The target is a hydrophobin from Dendrothele bispora.

Target sequence: MFNRLSTLVATIALAMAVAKAQCATGSVAECCDTTIDVTTPADPFVEIILRLLGIPASTATGSVGIDCQPGSDCGDPLCCTTAATVNIPILGGLTPVAAGCVPA

Starting minibinder sequence: DREKFWENLKSNPSYSENVDPFQEFFERWERRLENLKERRRESGRFSFREFGRDLMEHFERHVRENGIEFESEEEFDELALAFMLYFLQAFKN

Every structure and binding outcome here comes from computational prediction, and none has been measured.

## Mutant 1: Asp77Val

Introducing Asp77Val is predicted to lower binding sharply. In the starting design, Asp77 on the binder's fourth helix rests against the target's Ile48 and forms a salt bridge with its Arg51. Valine cannot pair with that positive charge, which may be the problem, but the mutant has no reliable docked structure to check. The starting design remains the running best.

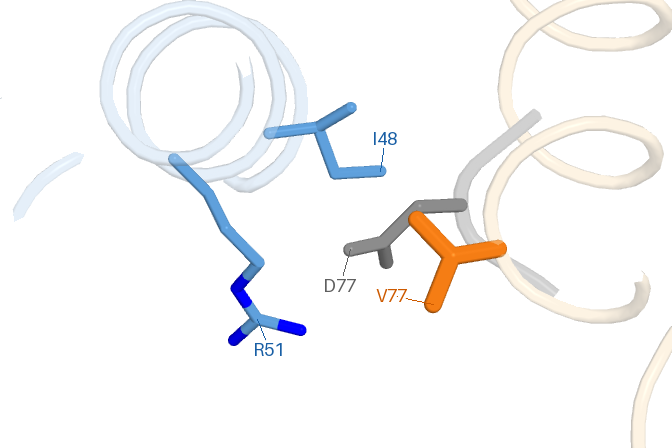
Asp77Val beside the target's Ile48 and Arg51, with the old side chain in gray, the new one in orange and target residues in blue. Dashes in these pictures mark polar contacts in a single prediction; the discussion ignores those that don't recur across predictions.

## Mutant 2: Tyr86Phe

The Tyr86Phe variant shows reduced predicted binding and is set aside. The substitution removes a hydroxyl from helix 4, and either ring only grazes the target's Leu91. Elsewhere, the binder's Phe48 and Leu88 lose the target's Thr34, and its Leu81 loses the target's Phe45. The local contacts don't explain these shifts.

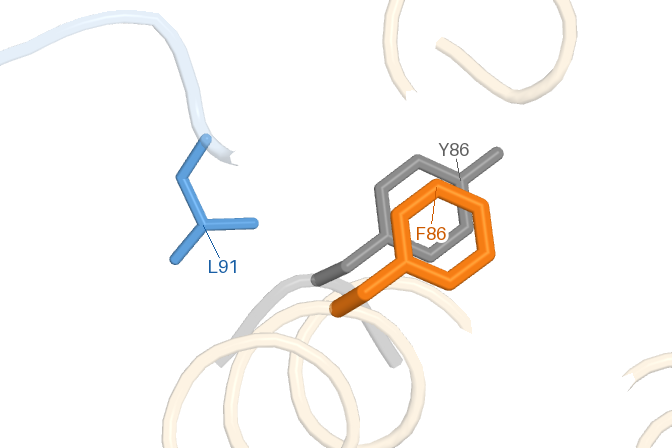
Tyr86Phe with the target's Leu91.

## Mutant 3: Phe5Thr

For Phe5Thr, the computed verdict is destabilizing for binding. Phe5, in helix 1, lies against Ile90 and Leu91 on a greasy target loop. The small, polar threonine makes no lasting contact, and the binder's Asn8 also loses its hydrogen bonds to that loop's backbone. The ring probably helps hold helix 1 against the loop, and Phe5 stays.

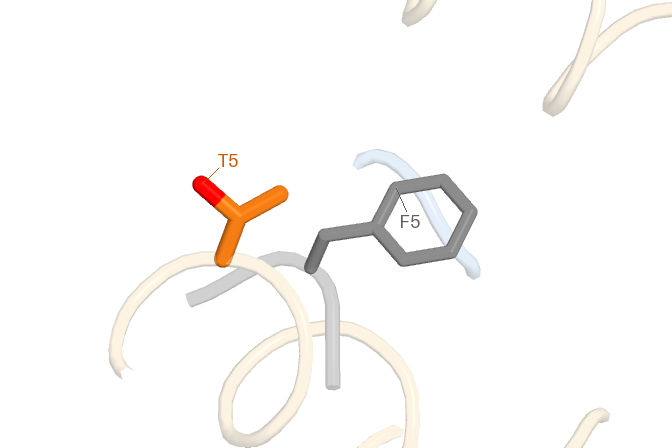
Phe5Thr, with the old binder laid onto the new pose and no target residue near enough to draw.

## Mutant 4: Arg49Tyr and Glu78Tyr

Introducing Arg49Tyr and Glu78Tyr should leave predicted binding about where it is. In helix 3, Arg49 gives up a salt bridge with the target's Asp43, while the tyrosine lies along target residues Pro41, Ala42 and Asp43 and makes a backbone hydrogen bond to Asp43. In helix 4, Glu78 only brushes the target's Ile88 and Pro89, whereas Tyr78 reaches its Leu52. Gains and losses may cancel, and neither substitution is kept.

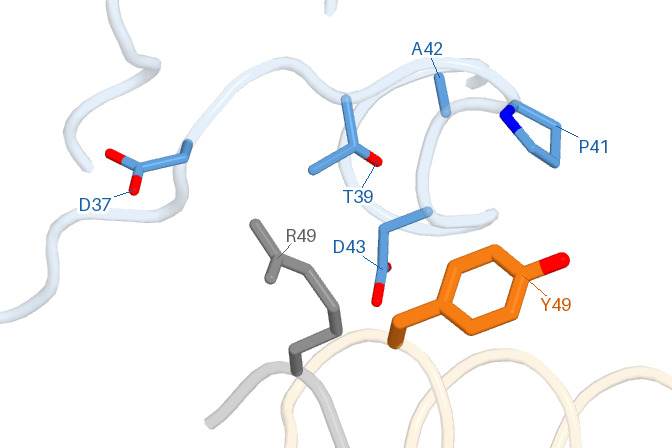
Arg49Tyr with the target's Asp37, Thr39, Pro41, Ala42 and Asp43.

## Mutant 5: Gln89Arg

The Gln89Arg variant shows improved predicted binding. Gln89, late in helix 4, has no consistent partner on the target. Arginine is longer and positively charged, and it forms a salt bridge with the target's Asp67 and a hydrogen bond with its Thr95. Putting an idle position to work without losing other contacts likely explains the gain. This mutant becomes the running best.

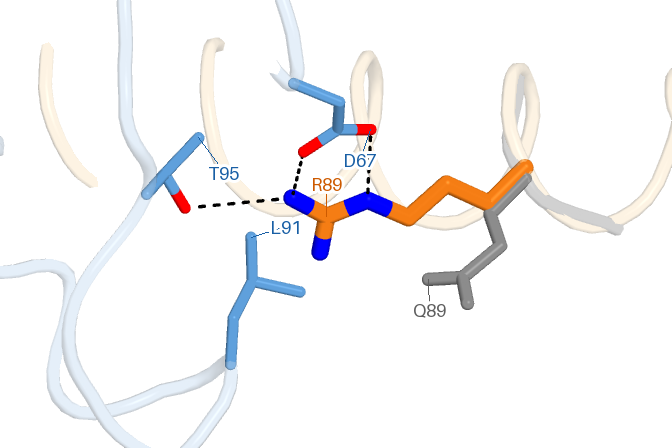
Gln89Arg with the target's Asp67, Leu91 and Thr95.

## Mutant 6: Met56Pro and Arg89Tyr

Together, Met56Pro and Arg89Tyr are computed to be strongly destabilizing for binding. Met56, in helix 3, covers the target's Pro44, Phe45 and Ile48. Proline touches only Pro44 and tends to distort helices. Tyr89 loses arginine's links to the target's Asp67 and Thr95, and the binder's Arg49 also lets go of the target's Asp43. Either substitution could be costly, and both are dropped.

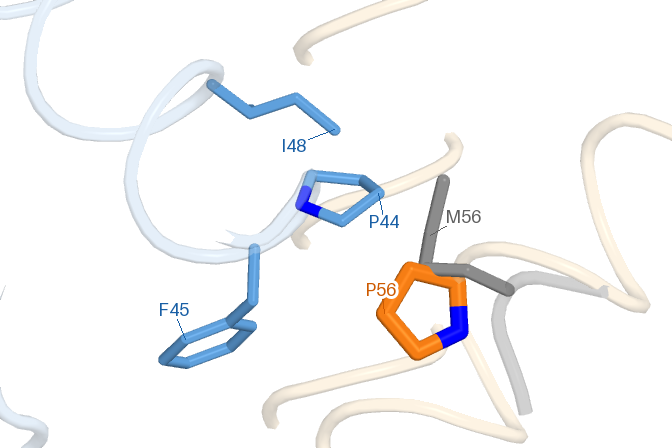
Met56Pro with the target's Pro44, Phe45 and Ile48.

## Mutant 7: Asp77Trp

Introducing Asp77Trp is expected to lower binding steeply, so it is not kept. Tryptophan touches the target's Pro44 and Ile48, but the salt bridge to its Arg51 is gone, and the binder's Met56 loses the target's Ile48. A small and a large hydrophobic residue have now both fared badly at position 77, which suggests that the negative charge matters more than extra greasy surface.

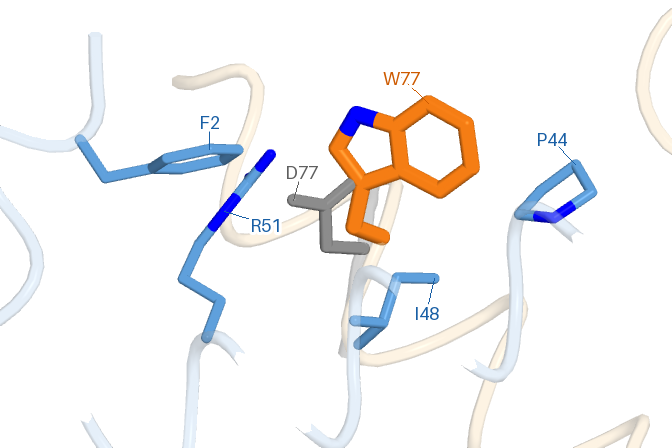
Asp77Trp, with the old binder laid onto the new pose, alongside the target's Phe2, Pro44, Ile48 and Arg51.

## Mutant 8: Leu81Arg and Leu88Phe

The variant with Leu81Arg and Leu88Phe shows greatly reduced predicted binding and is discarded. In the running best, Leu81 nestles among the target's Phe45, Ile48 and Ile88, while Leu88, further along helix 4, meets its Thr34. The mutant cannot be placed on the target with confidence. Burying a charge at position 81 is a plausible cause, though the bulkier Phe88 may contribute.

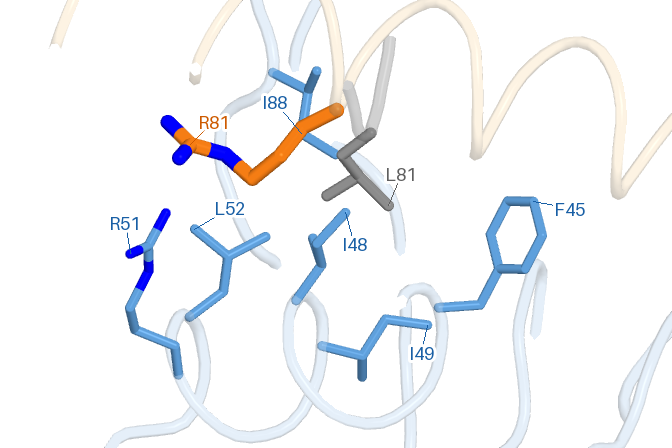
Leu81Arg with the target's Phe45, Ile48, Ile49, Arg51, Leu52 and Ile88.

## Mutant 9: Arg40Tyr and Arg53Asp

The predicted verdict on Arg40Tyr with Arg53Asp is stabilizing for binding. Position 40, in helix 2, makes no sustained target contact with either side chain. In helix 3, Arg53 has a salt bridge to the target's Asp43, whereas Asp53 sits against its Pro44. The binder's Arg49 also gives up its salt bridge to Asp43, gaining hydrogen bonds to the target's Thr39 and Pro41 backbone.

Meanwhile, the binder's Leu9 gains contact with the target's Ile90, and its Arg89 loses the target's Thr95. These exchanges don't clearly explain the gain, and neither substitution can take sole credit. Both enter the running best.

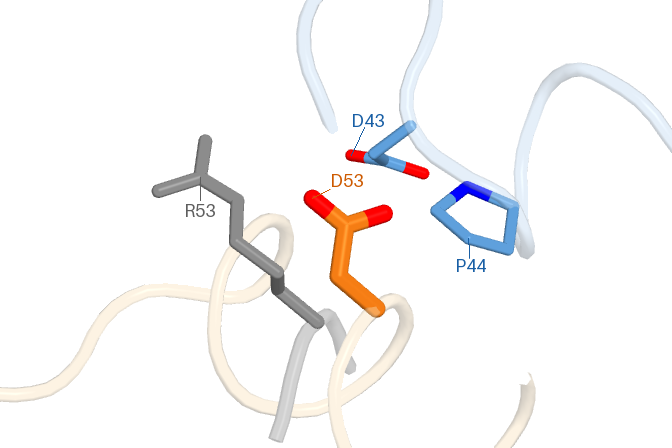
Arg53Asp with the target's Asp43 and Pro44.

## Mutant 10: Gly52Val and Met84Val

Introducing Gly52Val and Met84Val leaves modelled binding roughly intact. Gly52, in helix 3, hardly reaches the target, while valine there contacts its Ile36 and Phe45. In helix 4, Met84 spans the target's Pro44, Phe45 and Ile48, but the shorter Val84 retains only Phe45. Bulk added on one helix may offset bulk removed from the other. The running best is unchanged.

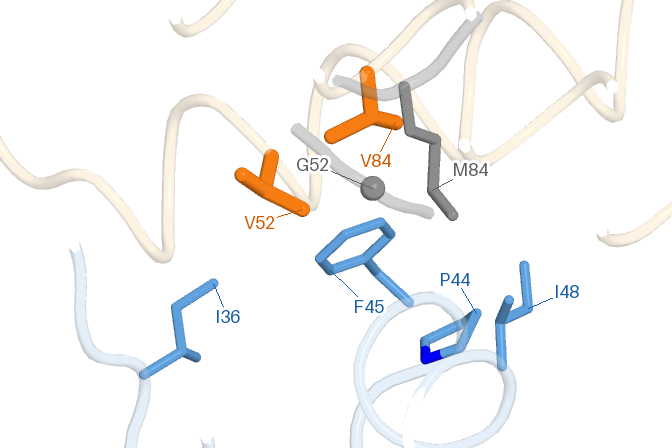
Met84Val and Gly52Val with the target's Ile36, Pro44, Phe45 and Ile48.

## Mutant 11: Glu73Asp

The Glu73Asp variant shows essentially unchanged predicted binding and is not adopted. Glu73, near the start of helix 4, forms a salt bridge with the target's Arg51, and the shorter aspartate does not maintain it. This bridge seems dispensable, perhaps because the binder's Asp77 still pairs with the same arginine.

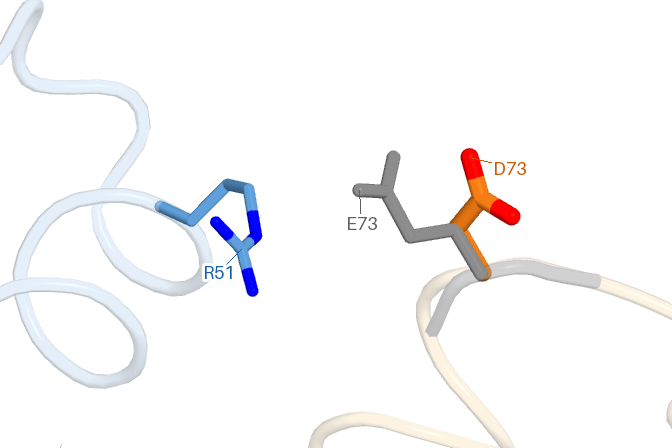
Glu73Asp with the target's Arg51.

## Mutant 12: Leu79Trp and Ala82Tyr

Leu79Trp with Ala82Tyr comes out as destabilizing for computed binding. Both sit in helix 4. Trp79 presses against the target's Ile90, which leucine only skims. Ala82 fits against the target's Ile90 and Leu91, while Tyr82 meets Ile88 and Leu91 instead. The binder's Leu9 and Tyr15 both lose Ile90, so the large rings may be displacing the loop from its existing partners. Neither is carried forward.

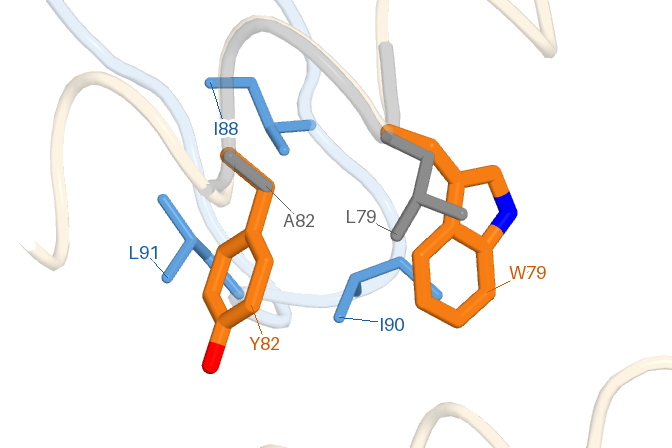
Ala82Tyr and Leu79Trp with the target's Ile88, Ile90 and Leu91.

## Mutant 13: Leu85Phe

Introducing Leu85Phe is predicted to weaken binding. Leu85, in helix 4, fits among the target's Phe45, Ile66 and Leu91. Phenylalanine keeps Ile66 and Leu91 and adds the target's Ile49, Ile88 and Thr95, but loses Phe45. On helix 3, the binder's Phe51 also loses Phe45, and its Asp53 moves close to the target's like-charged Asp43. The ring seems to reach further at the cost of the overall fit, so leucine stays.

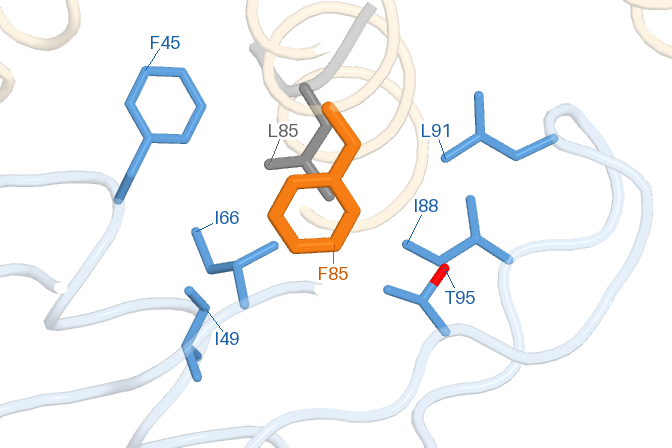
Leu85Phe with the target's Phe45, Ile49, Ile66, Ile88, Leu91 and Thr95.

## Mutant 14: Leu85Asp

The Leu85Asp variant shows much weaker predicted binding and is also dropped. Of leucine's target partners, aspartate keeps only Leu91, and it brings a negative charge close to the target's Asp67. Lost hydrophobic contact and charge repulsion probably compound each other. Taken with the phenylalanine mutant, this suggests that position 85 needs both a nonpolar side chain and a shape like leucine's.

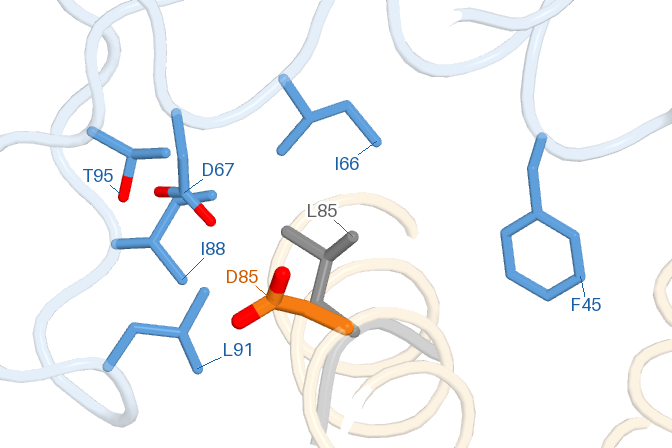
Leu85Asp with the target's Phe45, Ile66, Asp67, Ile88, Leu91 and Thr95.

## Mutant 15: Phe5Trp

For Phe5Trp, the modelled effect on binding is destabilizing. Tryptophan still touches the target's Leu91 but misses Ile90, while phenylalanine reaches both. Since the smaller threonine also falls short, the likely requirement is a side chain shaped to meet both loop residues at once. The running best keeps Phe5.

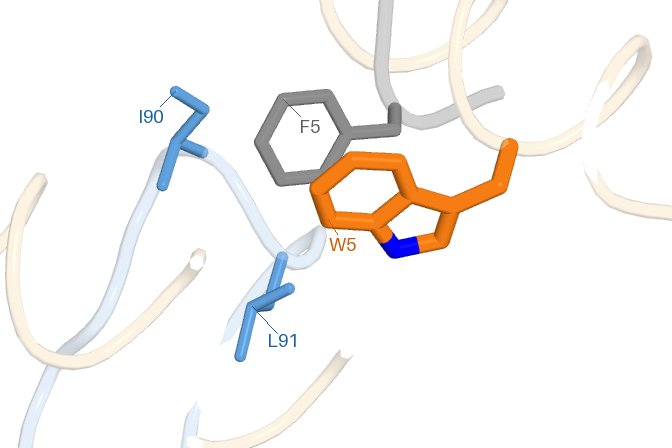
Phe5Trp with the target's Ile90 and Leu91.

## Mutant 16: Phe48Leu and Ala82Met

Introducing Phe48Leu and Ala82Met is expected to lower binding substantially. The binder's Phe48, in helix 3, covers the target's Thr34, Ile36 and Phe45, and leucine no longer reaches Thr34. Met82 adds the target's Ile88 to alanine's contacts, but the binder's Phe5 loses the target's Ile90. Crowding near that loop is again possible, though position 82 has not been changed on its own. Both substitutions are left behind.

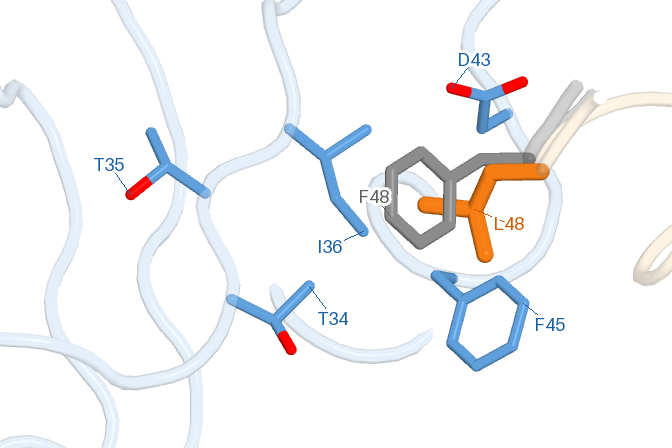
Phe48Leu with the target's Thr34, Thr35, Ile36, Asp43 and Phe45.

## Mutant 17: Leu81Tyr

The Leu81Tyr variant shows lower predicted binding and is not retained. In the running best, Leu81 tucks between the target's Ile48, Ile49 and Ile88. Tyrosine keeps Ile48 and hydrogen bonds to the target's Arg51, but leaves Ile49 and Ile88. That polar contact apparently cannot repay the lost packing. As the arginine mutant also suggests, this site seems to prefer a compact, nonpolar side chain.

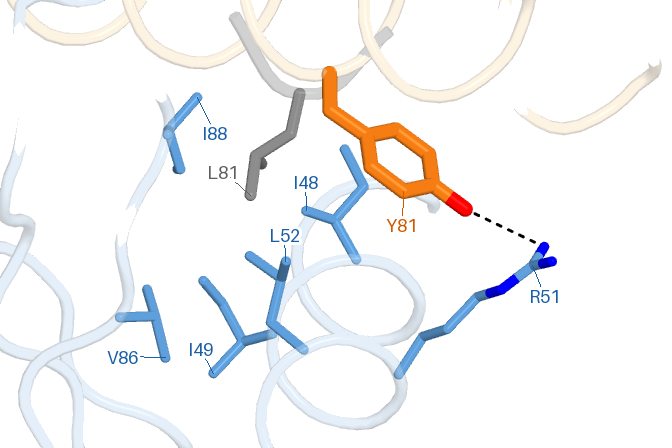
Leu81Tyr with the target's Ile48, Ile49, Arg51, Leu52, Val86 and Ile88.

## Mutant 18: Met84Leu

The computed verdict for Met84Leu is stabilizing for binding. Leucine keeps methionine's contacts with the target's Pro44 and Phe45 and gives up its Ile48, so the contacts alone don't explain the improvement. Leucine is less flexible than methionine, suits a helix well and reaches further than the valine tried earlier, all of which may help. This mutant becomes the running best.

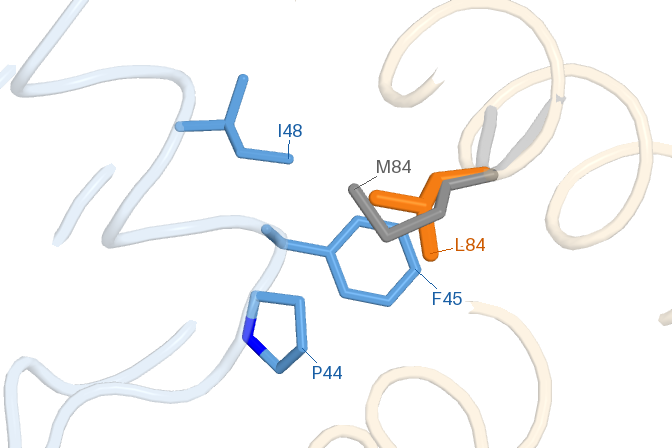
Met84Leu with the target's Pro44, Phe45 and Ile48.

## Mutant 19: Met56Lys

Introducing Met56Lys is predicted to cut binding sharply, and methionine stays. Met56 now rests on the target's Pro44 and Ile48. Lysine touches Pro44 and Phe45, losing Ile48 and bringing a charge to a hydrophobic patch with no salt bridge to compensate. The proline mutant also loses Ile48, so a long, nonpolar side chain probably suits this position.

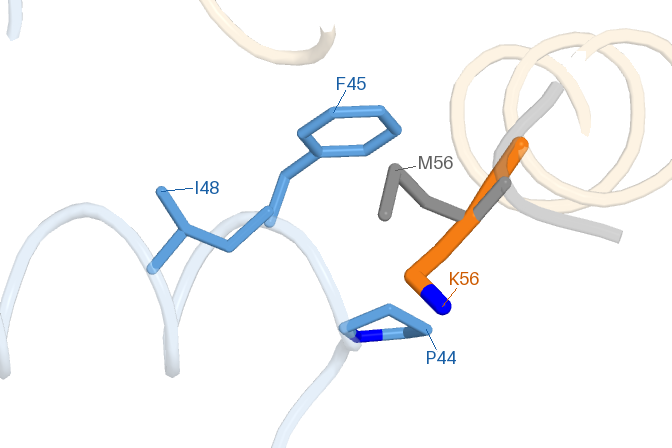
Met56Lys with the target's Pro44, Phe45 and Ile48.

## What this target wants

The best design overall carries Arg40Tyr, Arg53Asp, Met84Leu and Gln89Arg. Its predicted binding is far better than the starting design's, and its interface is modelled with confidence.

Final sequence: DREKFWENLKSNPSYSENVDPFQEFFERWERRLENLKERYRESGRFSFREFGDDLMEHFERHVRENGIEFESEEEFDELALAFLLYFLRAFKN

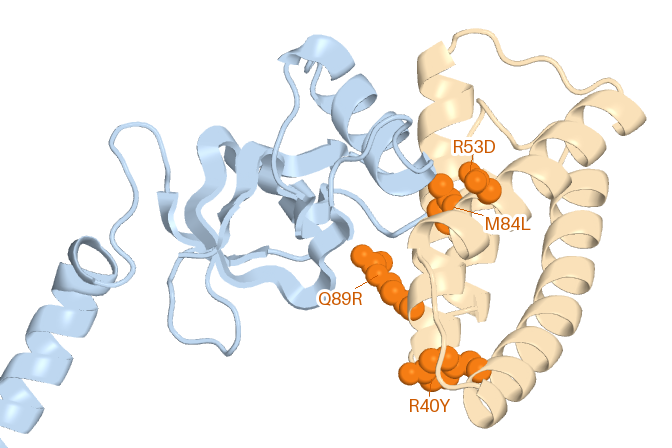
The whole final complex, with the target in pale blue, the binder in pale orange and the side chains that differ from the start as orange spheres.

The predictions favor a closely fitted hydrophobic center. On the binder, that means methionine at 56 and leucine at 81, 84 and 85, covering the target's Pro44, Phe45, Ile48, Ile49, Ile66 and Ile88. The target's Ile90 and Leu91 loop is held by the binder's Phe5, Asn8, Leu9, Tyr15 and Ala82, and phenylalanine beats both alternatives tried at 5. A small residue at 82 and phenylalanine at 48 look like the safer choices, though that evidence comes from paired substitutions.

Around this center, the predictions favor a negative charge at binder position 77 facing the target's Arg51, and arginine at 89 facing its Asp67. The salt bridges from binder positions 49, 53 and 73 appear less important, and Tyr40 and Asp53 are supported only as a pair.

The changes to avoid, by these predictions, are charges in the hydrophobic center, an acid near the target's Asp67, hydrophobic replacements for the binder's Asp77, and large rings where leucine already fits.